Substitutions in a minibinder against a Commensalibacter Rap1a domain protein

The starting design is a 72-residue, three-helix minibinder that lays its second and third helices against a largely helical face of its target, a Rap1a immunity protein domain-containing protein from Commensalibacter. The structures and effects on binding are computed estimates, presumably sensible ones, and none has been measured.

Target sequence: MKTKIAVLLAGFGFMALSGAQHADAQRVTPLQAGKFLQLCKNEKALKTCDAYISGIADSVAYSKMFAKNQGDINAPAGFCIATNVSGKEMRDKVIAWMDGHSDKLSQPAGAAVFTALHDAYPCNTKKDGKQ

Starting binder sequence: GMEEAVRAIRELAGIEDEEEAVQIYRSAERDFVQEPIEFYGLKGRLSEEDKERIREAAIDRFISILKRDKDD

Modelled complex:
């Protein structure tokens, strides 16, 4: 079950590496995951780290909701984070993932955060088989 | 908006360089919409109005977290 979700993320992660050329922001260079990791390890920047991670989590949830409203009733969840999960817990998971994937730290921070959350908070994708 | 978030980033993260703080905010603004849409394979399926609403909601949350008290 986790394996199916991880395979999807691995495939997209490969695409994200290619998509780095599309992150050509003429006004601002995108924040890379490596620099974001430094923010998350700096005790004075923890609110900024938490805000960034929560923004990714919220934007994923909203994107799924809007896709479903347009008729895509099977839009993937990306990750499944329980409502009681704290910002600190999410930060710890993101840090652990980034520490274990140093070869992916040149990606945009948002891509790395999404992948980290997907790996840390897999969805139970079995349809109503087990609750 | 942006000026509030940049000020909070500078004050809370100890980032003296305003351009660096602006980079963090603008990267968040782009990542909150473009990255999830591409990761989900939803590219081209969301209207520009929906994308703008998603950006606004995610940015509002980002600013709200930045402006909360020191311990949370």
């Amino acid at each position: 079950m986790k394996t199916k979700i991880a395979v999807l993320l691995a495939g997209f992660g490969f695409m994200a590496l290619s998509g780095a050329q599309h992150a050509d922001a003429q006004r601002v260079t995108p924040l890379q995951a490596g620099k974001f990791l430094q923010l998350c390890k700096n005790e004075k920047a923890l609110k900024t780290c938490d805000a960034y991670i929560s923004g990714i989590a919220d934007s994923v949830a909203y994107s799924k909701m809007f896709a479903k409203n347009q008729g895509d009733i099977n839009a993937p969840a990306g990750f499944c984070i329980a409502t009681n999960v704290s910002g600190k817990e999410m930060r710890d998971k993101v840090i652990a993932w980034m520490d274990g994937h140093s070869d992916k730290l040149s990606q945009p921070a948002g891509a790395a955060v999404f992948t980290a959350l997907h790996d840390a908070y897999p969805c139970n994708t079995k349809k109503d088989g087990k609750q | 908006g942006m000026e509030e978030a940049v000020r909070a980033i500078r004050e809370l993260a100890g980032i003296e360089d305003e351009e660096e703080a602006v980079q963090i905010y603008r990267s968040a603004e782009r990542d909150f919409v473009q990255e999830p849409i591409e990761f989900y394979g939803l590219k081209g399926r969301l209207s520009e109005e929906d994308k703008e609403r998603i950006r606004e909601a995610a940015i509002d949350r980002f600013i709200s977290i930045l402006k909360r008290d020191k311990d949370d």

Along the binder's helix 2, S27, A28, D31 and F32 gather around target Y52, while E35, F39 and Y40 reach a patch that includes target P76, G110, A111 and F114. Helix 3 runs back along the target helix, with binder I54 against target Y62 and F66, binder R61 in a salt bridge with target D58, and binder F62 on target A51 and Y52. Each mutant is made from, and compared with, the best design so far, the incumbent.

The first mutant changes F to Y at position 62, in helix 3, and computed binding goes down. The ring still rests on target A51 and Y52 and adds a hydrogen bond to target T48, but the backbone of binder A28 loses its bond to target Y52. Accommodating the hydroxyl may nudge the neighbouring contacts out of place. The starting design stays.

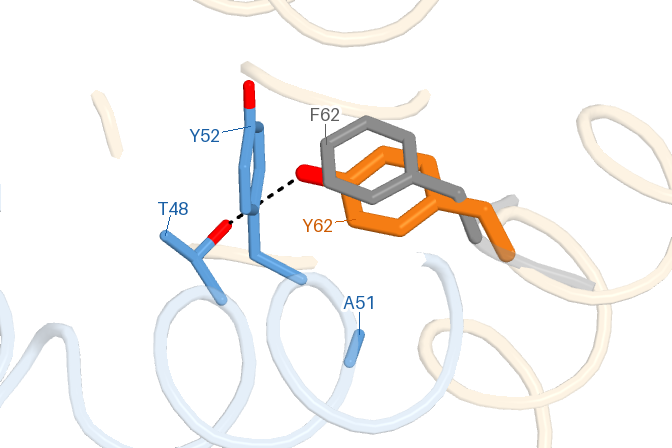
F to Y at position 62, with the old side chain gray, the new one orange, and target T48, A51 and Y52 blue. Each close-up shows one of several predicted models, with close polar atoms joined by dashes; some don't hold up in repeat predictions, and the text doesn't count them.

Replacing D with L at position 31, in helix 2, is predicted to weaken binding. The aspartate hydrogen-bonds to target Y52 and the backbone of target G110, whereas the mutant cannot be placed reliably. A leucine side chain can make neither bond, which is the likely cost, so D31 is retained.

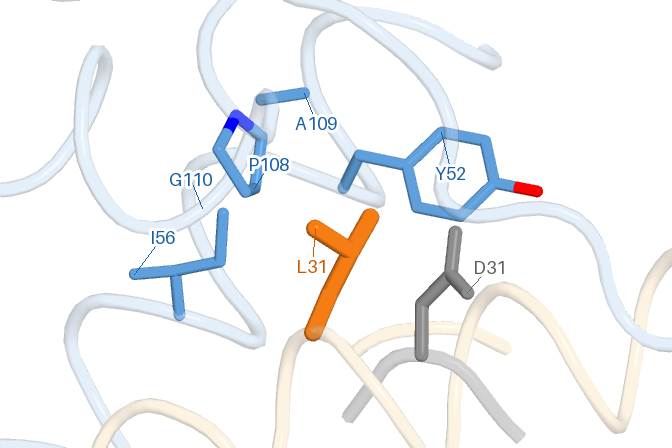
D to L at position 31, among target Y52, I56, P108, A109 and G110.

With I to V at position 65, near the end of helix 3, the modelled interface improves. Valine covers target D50 and A51 just as isoleucine does, and elsewhere binder S27 gains a hydrogen bond to target Y52. The local contacts do not explain the gain, though a shorter side chain might let the helices seat better. This mutant becomes the incumbent.

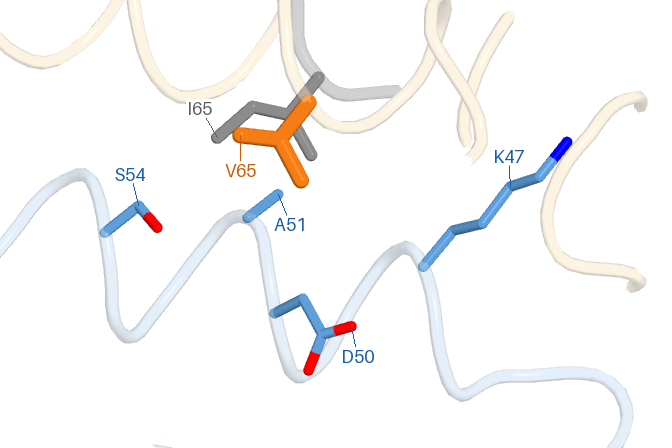
I to V at position 65, beside target K47, D50, A51 and S54.

Changing A to L at position 57, midway along helix 3, leaves computed binding about level. Both side chains lie against target Y62, so there seems to be room for the extra carbons but little reward for them. The incumbent is unchanged.

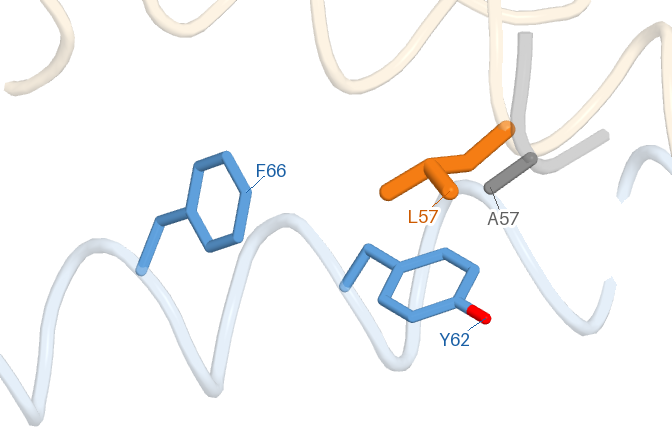
A to L at position 57, with target Y62 and F66.

The next mutant combines D to N at position 31 with R to P at position 45, and it underperforms badly in silico. No dependable pose emerges. Asparagine keeps the shape of aspartate but loses its charge and trades an acceptor for a donor, which could upset the bonds to target Y52 and G110. Binder R45 only grazes target Q70, yet proline might distort its loop. Either substitution could be responsible, and neither is kept.

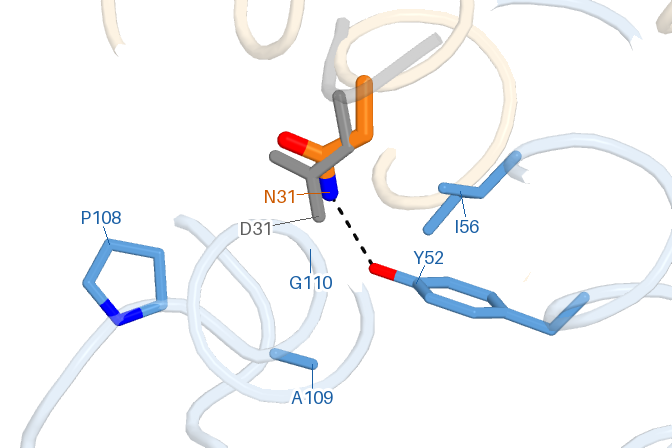
D to N at position 31, with target Y52, I56 and P108 to G110.

Computed binding falls sharply with I to S at position 24. In the incumbent, this helix 2 isoleucine nestles against target L39 and Y52; with serine, the binder's placement becomes uncertain. A small polar side chain probably leaves that hydrophobic surface poorly covered, and I24 stays.

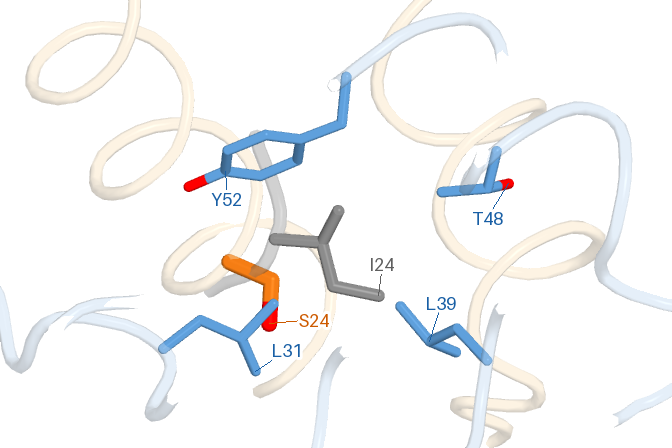
I to S at position 24, overlaid on the earlier pose, with target L31, L39, T48 and Y52.

Substituting Y to L at position 40, at the end of helix 2, makes little difference to predicted binding. Tyrosine spreads over target V60, S63, K64, A67, A75 and P76 and hydrogen-bonds to the P76 backbone. Leucine keeps only the packing against P76, while binder F39 picks up target A111. The tyrosine's broad reach apparently adds less than its appearance suggests. The incumbent stands.

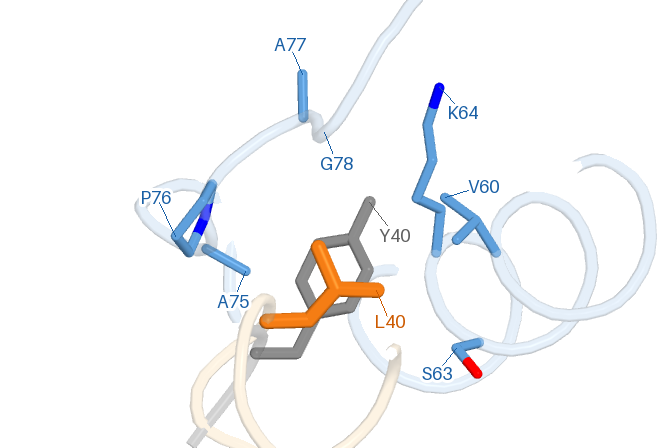
Y to L at position 40, near target V60, S63, K64 and A75 to G78.

The mutant with R to Q at position 26 performs much like the incumbent in silico. Arginine merely brushes target V28, and glutamine does the same to target R27. This helix 2 position sits at the rim, where either polar side chain presumably faces mostly solvent. The substitution is not adopted.

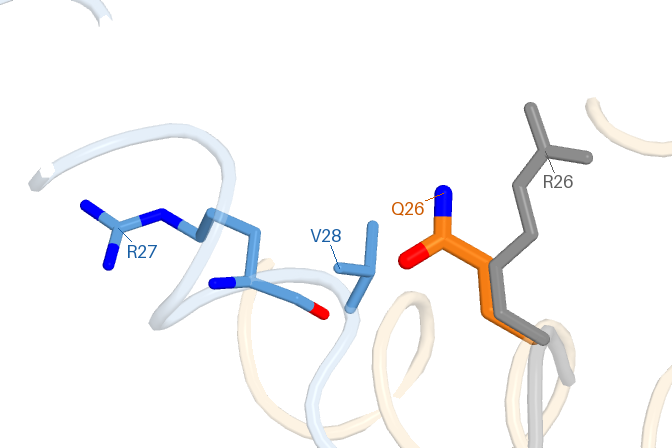
R to Q at position 26, next to target R27 and V28.

Three substitutions come together next: A to L at position 13, A to F at position 57 and F to L at position 62. The modelled interface deteriorates severely, with no trustworthy pose. In the incumbent, loop residue A13 skims target K44, A45 and T48, binder A57 meets target Y62, and binder F62 covers target A51 and Y52. Crowding at 13 or 57 and loss of the ring at 62 are all plausible causes that cannot be separated here. All three are dropped.

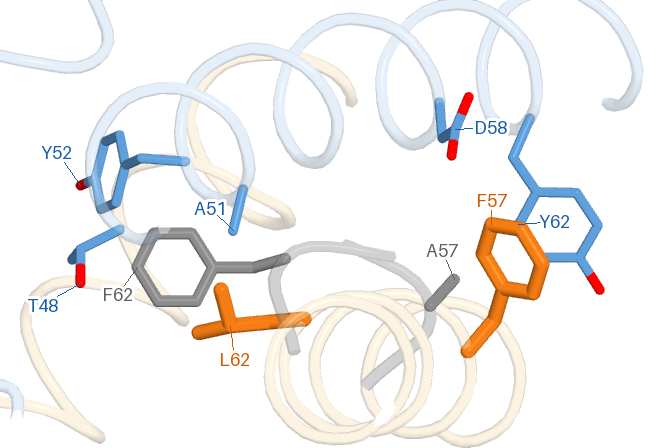
F to L at position 62 and A to F at position 57, with target T48, A51, Y52, D58 and Y62.

Pairing E to L at position 35 with R to Y at position 53 leaves computed binding roughly where it was. On helix 2, leucine gives up the glutamate's hydrogen bond to the backbone of target A111 but reaches target I56 and F114. On helix 3, tyrosine adds target Y62 to the existing contact with F66. Binder P36 and A58 meanwhile lose packing on target V60 and S59 respectively, so gains and losses may cancel. The pair is set aside.

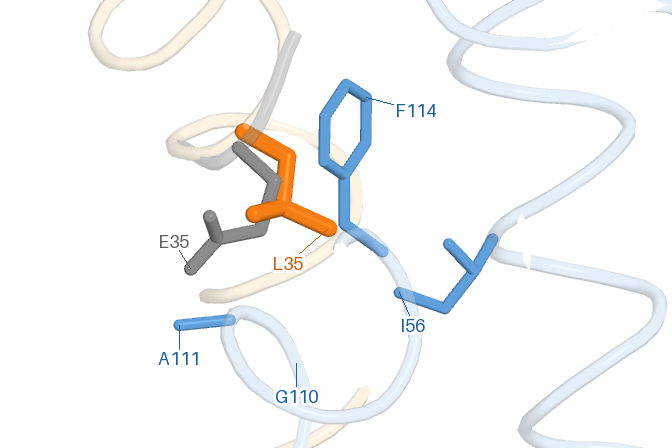
E to L at position 35, facing target I56, G110, A111 and F114.

A mutant carrying R to E at position 30, Y to D at position 40 and L to Q at position 66 is predicted to weaken binding greatly. Its pose is too uncertain to read. Beforehand, binder R30 lies on target V28, Y40 on the patch around target V60 and P76, and L66 on target K47, T48 and A51. Burying a carboxylate at 40 could be costly, but the charge reversal at 30 or the amide at 66 may contribute too. None is carried forward.

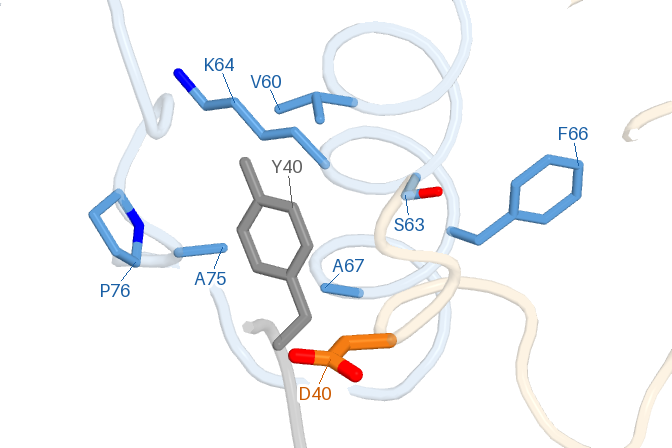
Y to D at position 40, overlaid on the earlier pose, with target residues including V60, K64, A67 and P76.

Trimming A to G at position 28 sends computed binding down. The backbone hydrogen bond to target Y52 survives, but the methyl group's packing on that residue goes, as does a hydrogen bond to it from binder S27. Glycine may also make helix 2 less stable. Alanine is retained.

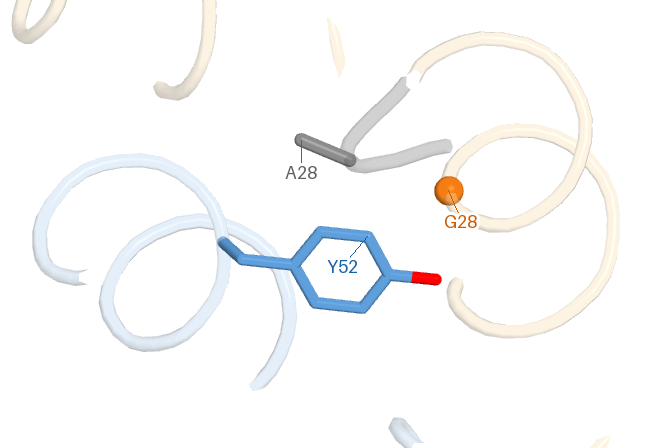
A to G at position 28, beside target Y52.

With L to V at position 66, at the end of helix 3, predicted binding is essentially unchanged. Leucine sits against target K47, T48 and A51, which the shorter valine scarcely reaches. That packing therefore seems to contribute little, and the incumbent keeps its place.

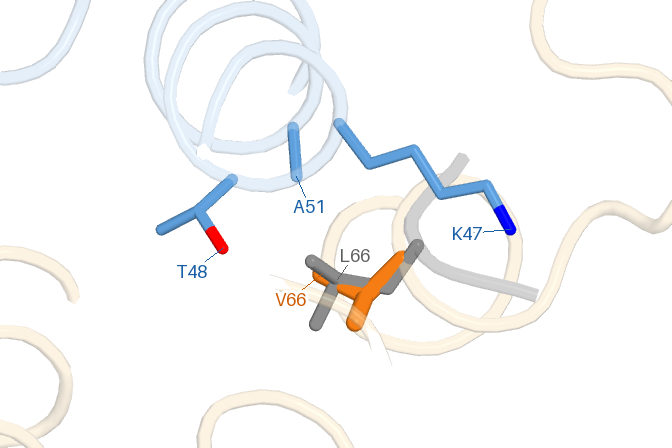
L to V at position 66, with target K47, T48 and A51.

Changing F to D at position 32, in the middle of helix 2, makes the modelled interface deteriorate markedly. Aspartate still contacts target G55 and I56 and even adds a hydrogen bond to the I56 backbone, but binder S27 loses its bonds to target Y52 and its contact with target P30. The new bond probably cannot pay for burying a charge where an aromatic ring lay. F32 stays.

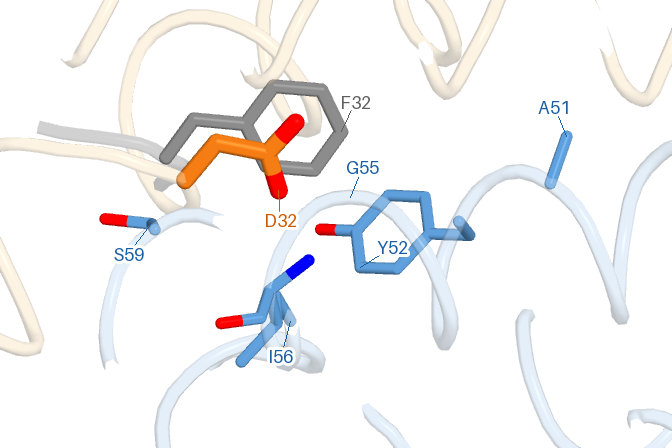
F to D at position 32, among target A51, Y52, G55, I56 and S59.

The mutant with I to L at position 9, in helix 1, outperforms the incumbent in silico. Isoleucine hardly reaches target T48, whereas leucine packs against it. Binder I15 and I24 also close onto that threonine and the backbone of binder A13 hydrogen-bonds to it, although binder L66 lets go of it. Moving the side chain's branch point appears to let this corner fit more snugly. L9 joins V65 in the new incumbent.

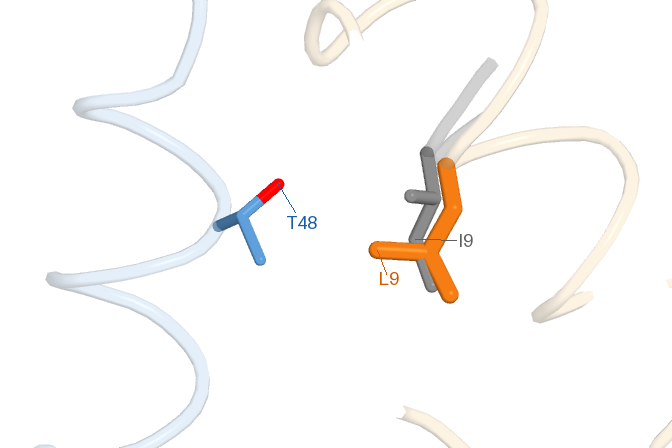
I to L at position 9, next to target T48.

Making E to Q at position 20 together with E to V at position 35 is predicted to strengthen binding. Position 20, early in helix 2, remains peripheral, with only a glancing contact to target L39. Valine at 35 loses the hydrogen bond to the backbone of target A111 but packs against target I56, G110 and F114. A compact nonpolar residue plausibly suits that patch, but the pair containing leucine there brought no gain, and removing the charge at 20 may matter too. Both substitutions are carried forward.

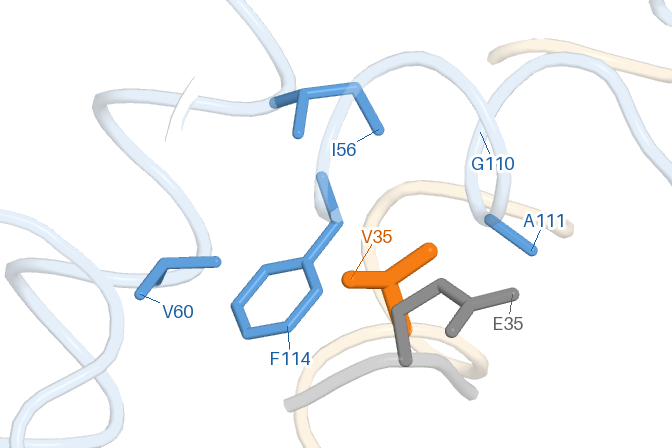
E to V at position 35, facing target I56, V60, G110, A111 and F114.

With F to R at position 39, Y to L at position 40 and A to L at position 57, computed binding goes up. Binder F39 lies on target P76 to G78 and F114; arginine leaves that loop, runs along target A111 and F114, and hydrogen-bonds to target Q107. L40 gives up the tyrosine's bond to the target P76 backbone and fits against target V60, P76 and F114, while L57 stays on target Y62. Each leucine was about neutral alone, which points to the arginine, but those comparisons used an earlier incumbent and the substitutions may cooperate. All three are kept.

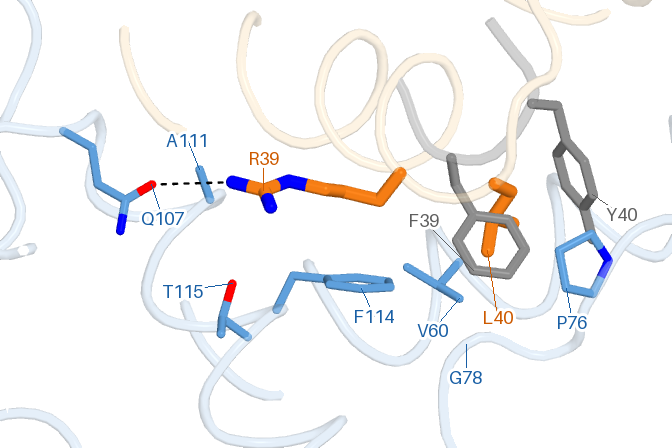
Y to L at position 40 and F to R at position 39, with the old binder overlaid on the new pose, near target V60, P76, Q107, A111 and F114.

Combining L to F at position 9 with L to M at position 66 gives a mutant that underperforms in silico. Methionine extends the leucine's contact with target A51 to K47 and T48, and F9 still touches T48. However, binder A13, I15 and I24 all lose their hold on that threonine. The ring, the longer methionine or both may be displacing them, and the incumbent is retained.

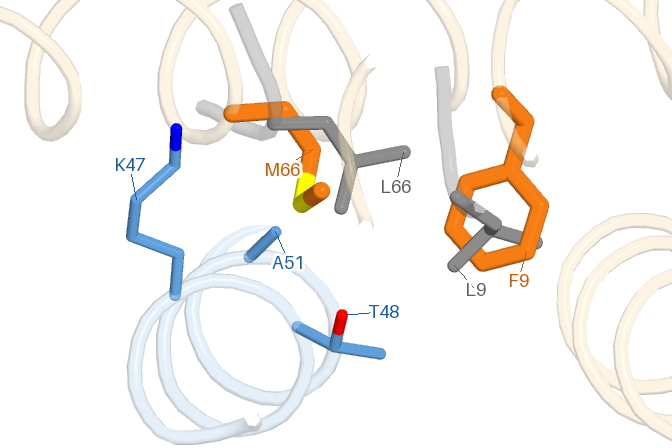
L to M at position 66 and L to F at position 9, with target K47, T48 and A51.

The best design overall is thus the one carrying L9, Q20, V35, R39, L40, L57 and V65. It far outperforms the starting design in silico, and its interface is predicted with confidence.

Final binder sequence: GMEEAVRALRELAGIEDEEQAVQIYRSAERDFVQVPIERLGLKGRLSEEDKERIRELAIDRFISVLKRDKDD

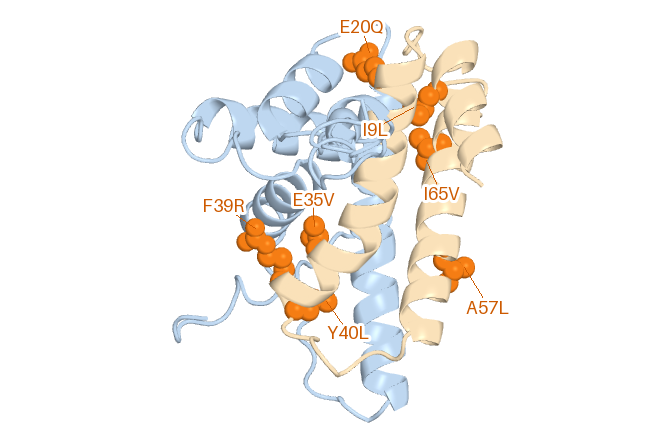
The final complex, with the target pale blue, the binder pale orange, and side chains that differ from the start as orange spheres.

The predictions favor a binder that encloses target Y52 and the surface beside it. On helix 2, that means a hydrophobic side chain such as isoleucine at 24, alanine rather than glycine at 28, aspartate at 31 to bridge target Y52 and the G110 backbone, and phenylalanine at 32 over target G55 and I56. From helix 3, phenylalanine is preferred to tyrosine at binder position 62.

Around this core, modelled binding favors leucine at 9 against target T48 and valine at 65 against target D50 and A51. Near target F114, the favored set is valine at 35, leucine at 40 and an arginine at 39 that reaches target Q107, though none of these shows a benefit in isolation. Binder positions 26, 57 and 66 tolerate glutamine, leucine and valine respectively. The things to avoid are a small polar residue at 24, a charge at 32, replacement of the aspartate at 31 and, less certainly, a carboxylate at 40 or added bulk around target T48.